The target was a transposase IS200-like domain-containing protein from Planctomycetota.

Target sequence: MSDYRRSREGRLFFFTVVTHHRRPILTSDSARTCLRRAISEVREDRPFHVTAAVLLPDHLHAIWELPRDDIDYSTRWRRIKSLFTKYWLDAGGSPAAISRSRAHRKEQGVWQRRFFEHTIQNDQDFQRCFDYLHVNPVKHRQVERVQDWPWSSFHKYVRSGHYPVDWGGGDAWYGDEFTHFE

Starting minibinder sequence: MSEKYPAIAKYSVKEVKEILRESDNPLGKEIADGIGETLGDLMMFFWNAPFKTFDILYDIVDEYDERERAKQ

Structure prediction before any mutation:
């Protein structure tokens, strides 16, 4: 069923992190390399485990498990965004135009300032977040079948028996239940 | 070939696994066993892997690619 139930070892959080102006930059080879590097670098200083993830062109969703003695996900995302921006611009990525207010705060026009967070409360809540994360590429009409989106933890969980490979059909995933997760 | 991981983009996950398993680097087989079968598996593996794992994988694939290019 769910790995978050390994007793009291950590806290589970669901995140949505979005690019500035929802620019569709994250799935390119360069952006994926920069993001992978940024995540791994922050994990060395402030541990966390990525239980599930899906990467779309203009946003990502992730479920993290954080150690109970350091649940500061805000510092982790701030560092990841900062490192990604540095590496991606160094590799030739282009920042978006930014408002005067953002320029005053020295923002780079790569990420939205805020991110969405939901602290996962119980098994049912985890399953809902887990399913929402994995159906997201179909919800956003990137593909017609969940199995067809490459940048997803779905494939790992098919192999481990958590999902059938044809999982994720139907209109139920377009309901209002998760509107605020976007 | 890009400066960050110039050779890896040329190869499928299956090909990367074969390159890793045949490498002289003792960690090659371990990485190959860990990366799974799909690009999503590779993403998840690296998002949870130690940072040095990237350097090892990239070095192995770059070295293989240099040898293949030298054969022409």
């Amino acid at each position: 069923m769910s790995d978050y139930r390994r007793s009291r070892e950590g806290r589970l959080f669901f995140f949505t992190v979005v690019t500035h102006h929802r620019r569709p930059i994250l799935t390119s080879d360069s952006a994926r390399t920069c993001l992978r590097r940024a995540i791994s670098e922050v994990r060395e200083d402030r541990p966390f485990h990525v239980t599930a993830a899906v990467l779309l062109p203009d946003h990502l969703h992730a479920i993290w498990e954080l150690p109970r003695d350091d649940i500061d996900y805000s510092t982790r995302w701030r560092r990841i965004k900062s490192l990604f921006t540095k590496y991606w611009l160094d590799a030739g990525g282009s920042p978006a135009a930014i408002s005067r207010s953002r320029a005053h705060r020295k923002e780079q026009g790569v990420w939205q300032r805020r991110f969405f967070e939901h602290t996962i409360q119980n098994d049912q809540d985890f399953q809902r977040c887990f399913d929402y994360l994995h159906v997201n590429p179909v919800k956003h009409r990137q593909v017609e079948r969940v199995q067809d989106w490459p940048w997803s933890s779905f494939h790992k969980y098919v192999r481990s028996g958590h999902y059938p490979v044809d999982w994720g059909g139907g209109d139920a995933w377009y309901g209002d239940e998760f509107t605020h997760f976007e | 070939m890009s400066e960050k991981y110039p050779a890896i983009a040329k190869y499928s996950v299956k090909e990367v696994k074969e390159i890793l398993r045949e490498s002289d680097n003792p960690l090659g087989k371990e990485i190959a066993d860990g990366i799974g079968e799909t690009l999503g598996d590779l993403m998840m593996f690296f998002w949870n892997a130690p940072f040095k794992t990237f350097d090892i994988l990239y070095d192995i694939v770059d070295e293989y690619d240099e040898r293949e290019r030298a054969k022409q």

All structures here were modeled, and every effect on binding is a prediction rather than a measurement.

The first mutant, N48L in binder helix 4, gave a large predicted loss of binding. N48 had hydrogen-bonded to target H49 and the backbone of V50, while its own backbone bonded to R43. With leucine, the binder could not be placed reliably, probably because a hydrocarbon side chain cannot supply asparagine's hydrogen bonds. The starting design remained the parent sequence.

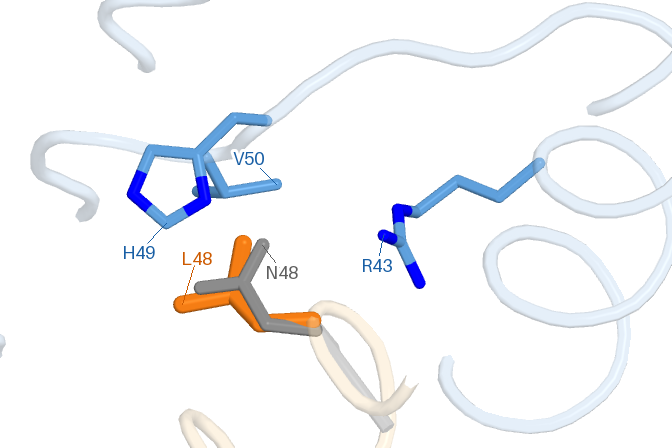
N48L is overlaid on the parent's pose, with the old side chain in gray, the new one in orange and target R43, H49 and V50 in blue. Each close-up shows one of several predicted models, with close polar atoms joined by dashes; the discussion ignores those that don't recur across predictions.

L39F, also in helix 4, made a far poorer predicted binder and was dropped. L39 had rested against target P150 and W151, whereas the mutant had no dependable binding mode. A flat, rigid ring may fit this loop less well than branched leucine.

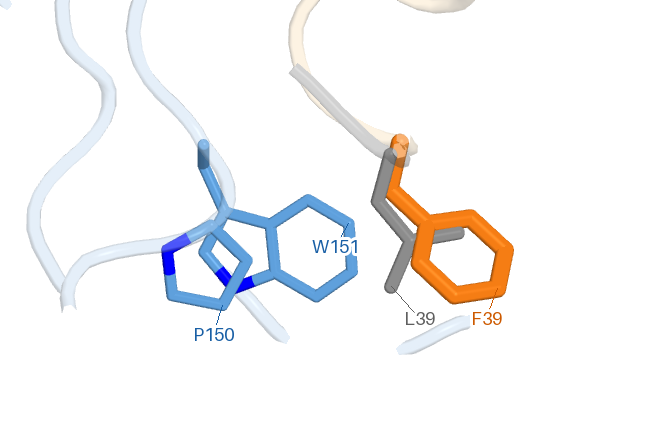
L39F is shown with target P150 and W151.

The helix 4 replacement W47E was predicted to diminish binding sharply. Tryptophan had lain against target L35, R36, I39, V50 and A53, a largely nonpolar patch. Glutamate offers much less surface and carries a charge that is costly to bury, which likely explains why no convincing complex emerged. W47 stayed.

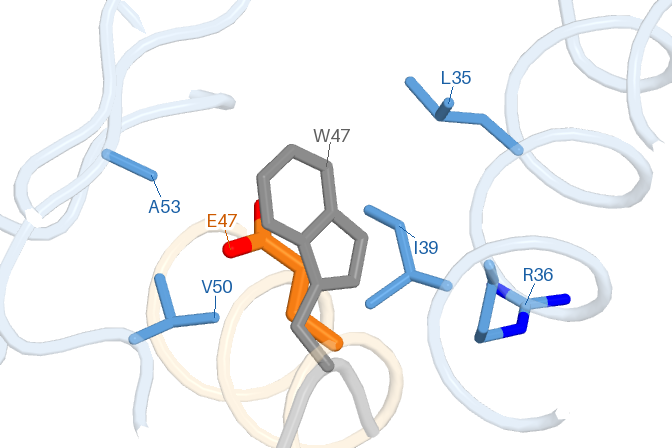
W47E is superimposed on the parent's pose beside target L35, R36, I39, V50 and A53.

With D41E in helix 4, predicted affinity rose. Aspartate had formed a salt bridge with target R159 and a hydrogen bond to the backbone of K156. Glutamate gave up that hydrogen bond but kept the salt bridge and packed against target H155, K156 and R159. Its extra methylene apparently added contact while preserving the charge pairing. This mutant became the parent sequence.

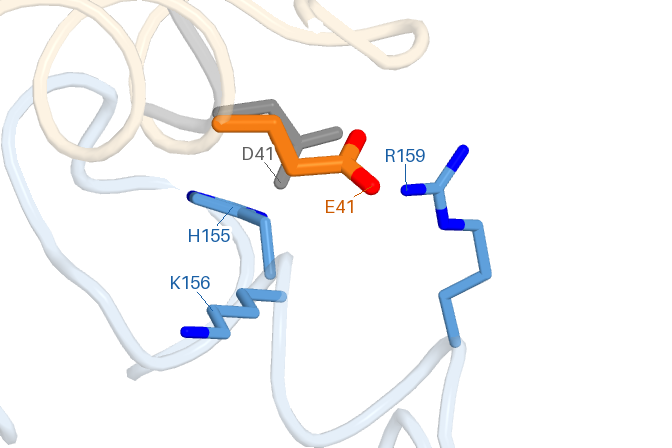
D41E appears alongside target H155, K156 and R159.

G40S, in the same helix, caused a steep fall in predicted affinity. G40 had made a backbone-to-backbone hydrogen bond with target P150, and such a close approach may leave no room for even a small side chain. The mutant's placement was uncertain, and glycine was retained.

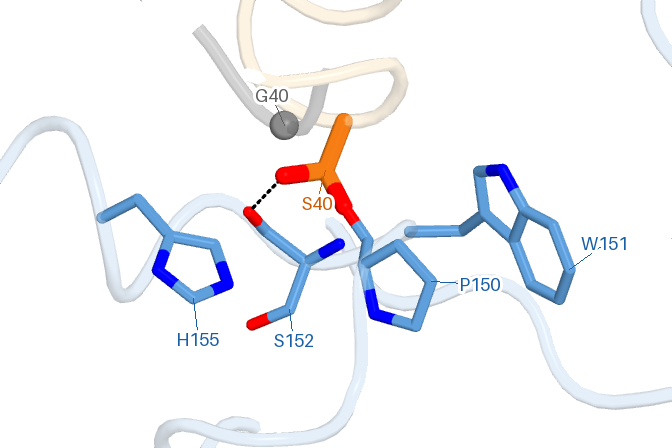
G40S is shown near target P150, W151, S152 and H155.

F51N, in helix 5, left predicted binding essentially unchanged. Phenylalanine had touched target S40, E41 and E44, with a backbone hydrogen bond to E44. Asparagine contacted and hydrogen-bonded to E44 alone. Elsewhere, binder L39 gained contact with target W151, and binder F54 lost contact with target S40. The ring at position 51 seemed dispensable on this polar surface, but the parent sequence was kept.

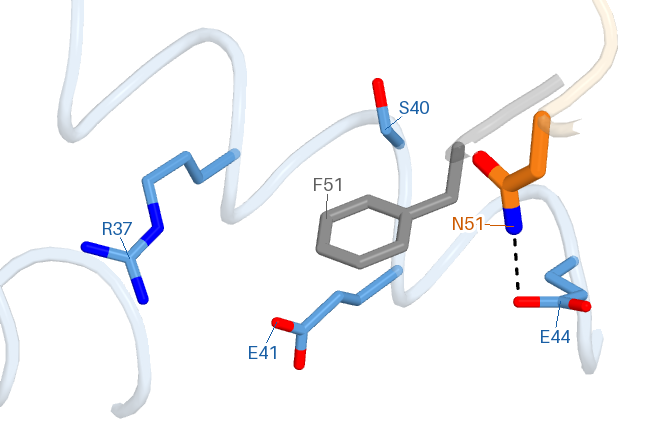
F51N is drawn with target R37, S40, E41 and E44.

The next mutant combined A9N in helix 1 with F51K in helix 5, for a large predicted gain. A9 had made no consistent contact, whereas N9 met target D29 and hydrogen-bonded to T33. K51 touched only target E44, but brought a positive charge to an acidic stretch of helix. Binder P6 and F54 also gained contacts with target T33 and R37, respectively, while binder N48 lost its packing against target H49. The new hydrogen bond and the charge match could both have helped, since neither replacement was tested alone. Both entered the parent sequence.

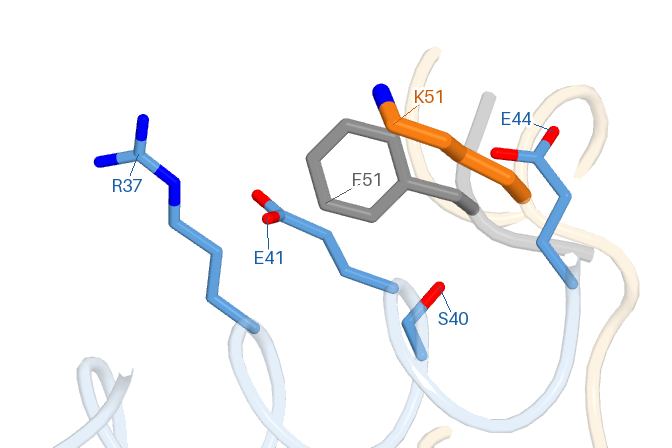
F51K is shown beside target R37, S40, E41 and E44.

E41Y, in binder helix 4, was a much poorer predicted binder and was set aside. The glutamate had lain along target H155, K156 and R159, forming a salt bridge with the arginine. Tyrosine yielded no trustworthy arrangement, suggesting that a bulky, neutral ring cannot stand in for a carboxylate at this basic patch.

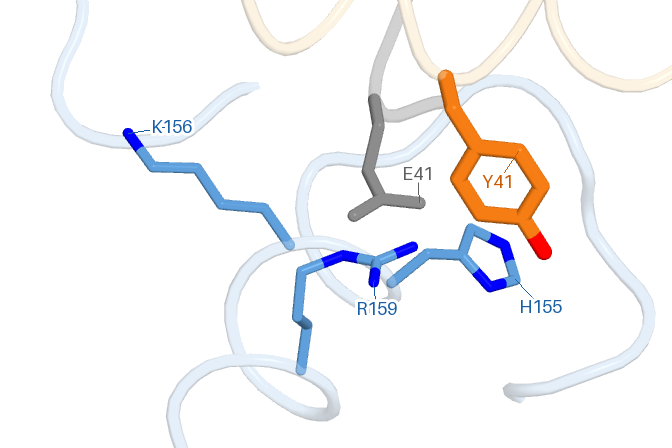
Binder E41Y is overlaid on the parent's pose with target H155, K156 and R159.

Predicted affinity fell with M43L in helix 4. Methionine had contacted target A53, W151 and S152; leucine kept W151 and reached L55 but lost the other two. The flexible, unbranched methionine probably followed this surface better, and it was retained.

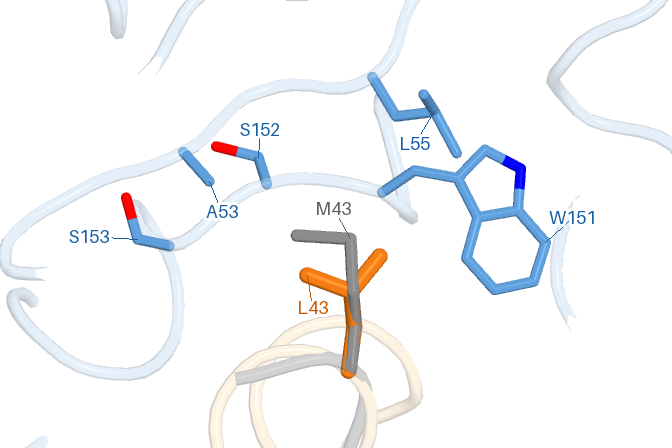
M43L appears among target A53, L55, W151, S152 and S153.

Pairing L39W in helix 4 with K51T in helix 5 produced a predicted loss. Despite its size, tryptophan touched only target W151, where leucine had also reached P150. Threonine hydrogen-bonded to target S40 and E44 but removed the positive charge that had rested against E44. Either replacement could have been responsible, and neither was carried forward.

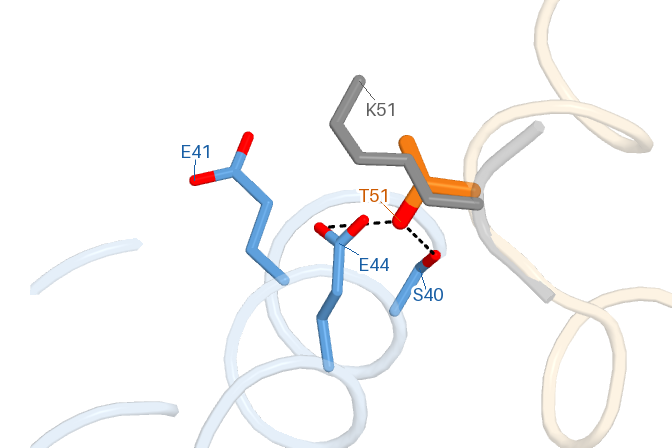
K51T is drawn with target S40, E41 and E44.

Together, N9I in helix 1 and L39A in helix 4 were predicted to diminish binding. Isoleucine lost the contact with target D29 and the hydrogen bond to T33, while the short alanine kept target P150 but no longer reached W151. Each replacement removed interactions, so their effects could not be separated. The parent sequence stood.

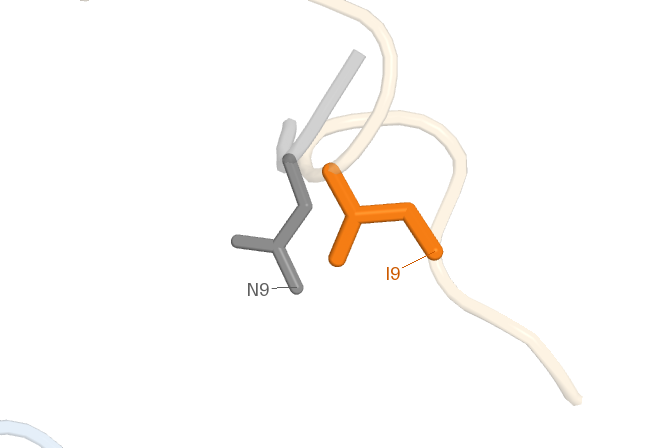
N9I is shown with the parent binder laid onto the mutant's pose and no target residue near enough to draw.

T38A, in the loop before helix 4, brought a large predicted loss and was rejected. T38 had leaned on target H155, and the mutant had no well-defined position on the target. Threonine can also cap the start of a helix, so it may have supported the binder's own shape as well.

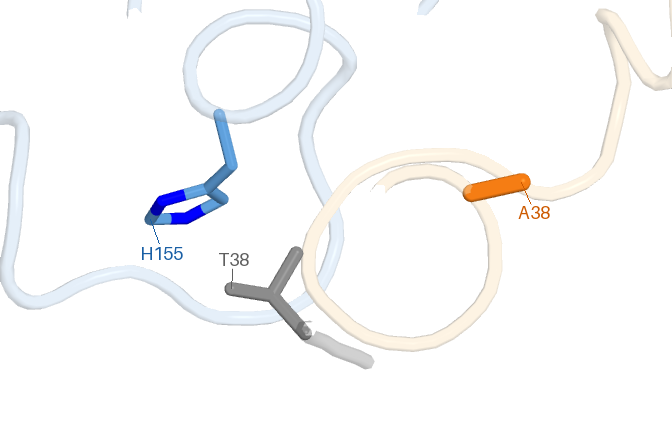
T38A is superimposed on the parent's pose next to target H155.

With W47D in helix 4, predicted affinity fell steeply. Tryptophan's broad contact with target L35, R36, I39, V50 and A53 gave way to an unreliable model of the complex. Like glutamate, aspartate was presumably too small and too polar for this patch, and W47 was again kept.

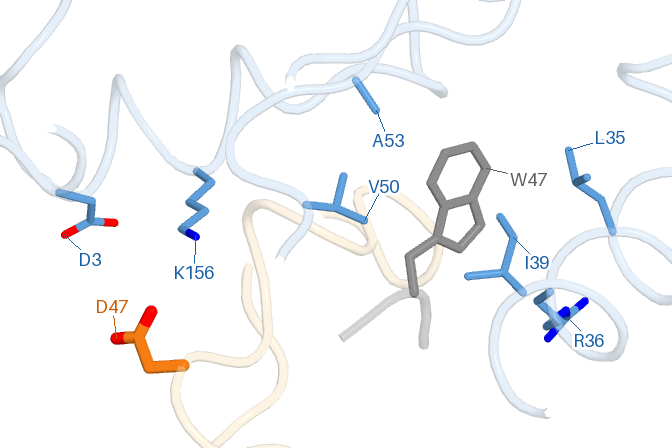
W47D is overlaid on the parent's pose among target residues including L35, R36, I39, V50 and A53.

P6A, in helix 1, was predicted to boost binding and joined the parent sequence. Proline had touched target T33, whereas alanine made no lasting contact, so the contacts at this position did not explain the result. Neighboring binder Y5, however, gained contact with target R37. Removing proline's backbone constraint may have let the helix settle differently.

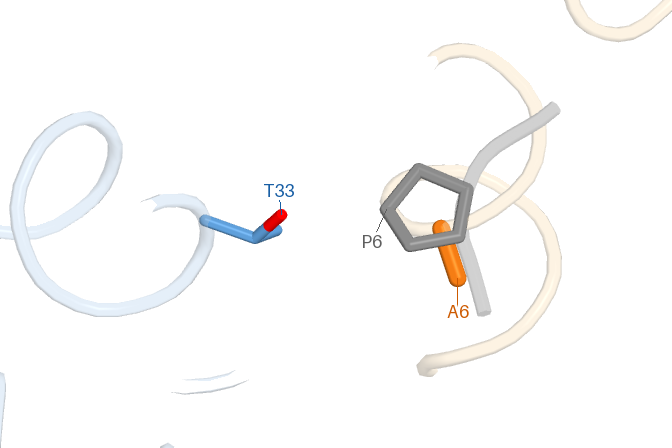
P6A is shown with target T33.

A mutant carrying E3D in the N-terminal loop and F54L in helix 5 was a better predicted binder, and both replacements were kept. Binder position 3 had no consistent target contact before or after. F54 had packed against target R36, R37 and S40, while leucine only grazed S40. Meanwhile, binder Y5 gained a backbone hydrogen bond to target R36, and binder K51 reached target E41. The smaller side chain may have let other residues engage, but neither replacement could be credited alone.

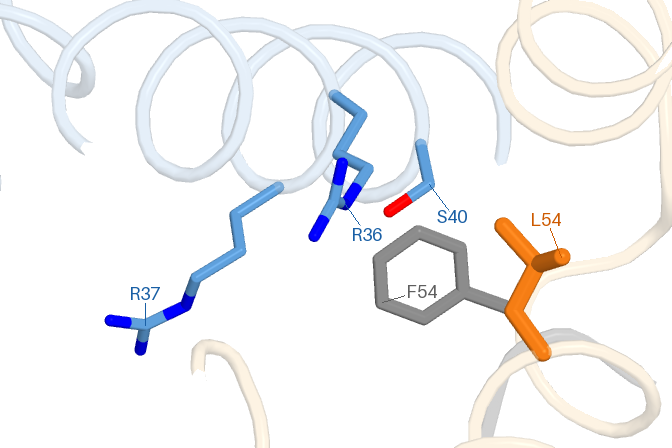
F54L appears beside target R36, R37 and S40.

That mutant was the best design overall, a far better predicted binder than the start, with a confidently modeled interface. It carried E3D, P6A, A9N, D41E, F51K and F54L.

Final sequence: MSDKYAAINKYSVKEVKEILRESDNPLGKEIADGIGETLGELMMFFWNAPKKTLDILYDIVDEYDERERAKQ

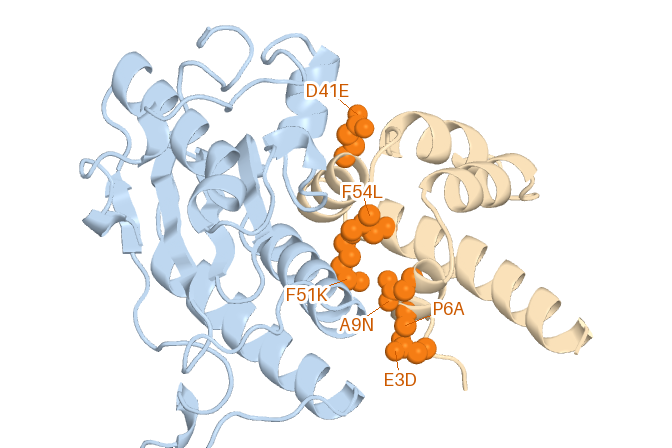
The whole final complex is shown with the target in pale blue, the binder in pale orange and the side chains that differ from the start as orange spheres.

The predictions favored an interface centered on binder helix 4. Its nonpolar contacts were best served by tryptophan at 47 against target L35, I39, V50 and A53, flexible methionine at 43, and leucine at 39 against target P150 and W151. Around these, they favored threonine at 38, glycine at 40 for a close backbone approach, glutamate at 41 to pair with target R159, and asparagine at 48 to hydrogen-bond with the target strand at H49 and V50.

Outside that helix, the preferred combination placed a hydrogen-bonding asparagine at 9 near target T33 and a lysine at 51 beside target E41 and E44. It also included alanine at 6 and, tested only as a pair, aspartate at 3 and leucine at 54. The predictions argued against acidic residues at binder position 47, aromatic rings at 39 or 41, leucine at 43 or 48, alanine at 38, and even a side chain as small as serine's at 40.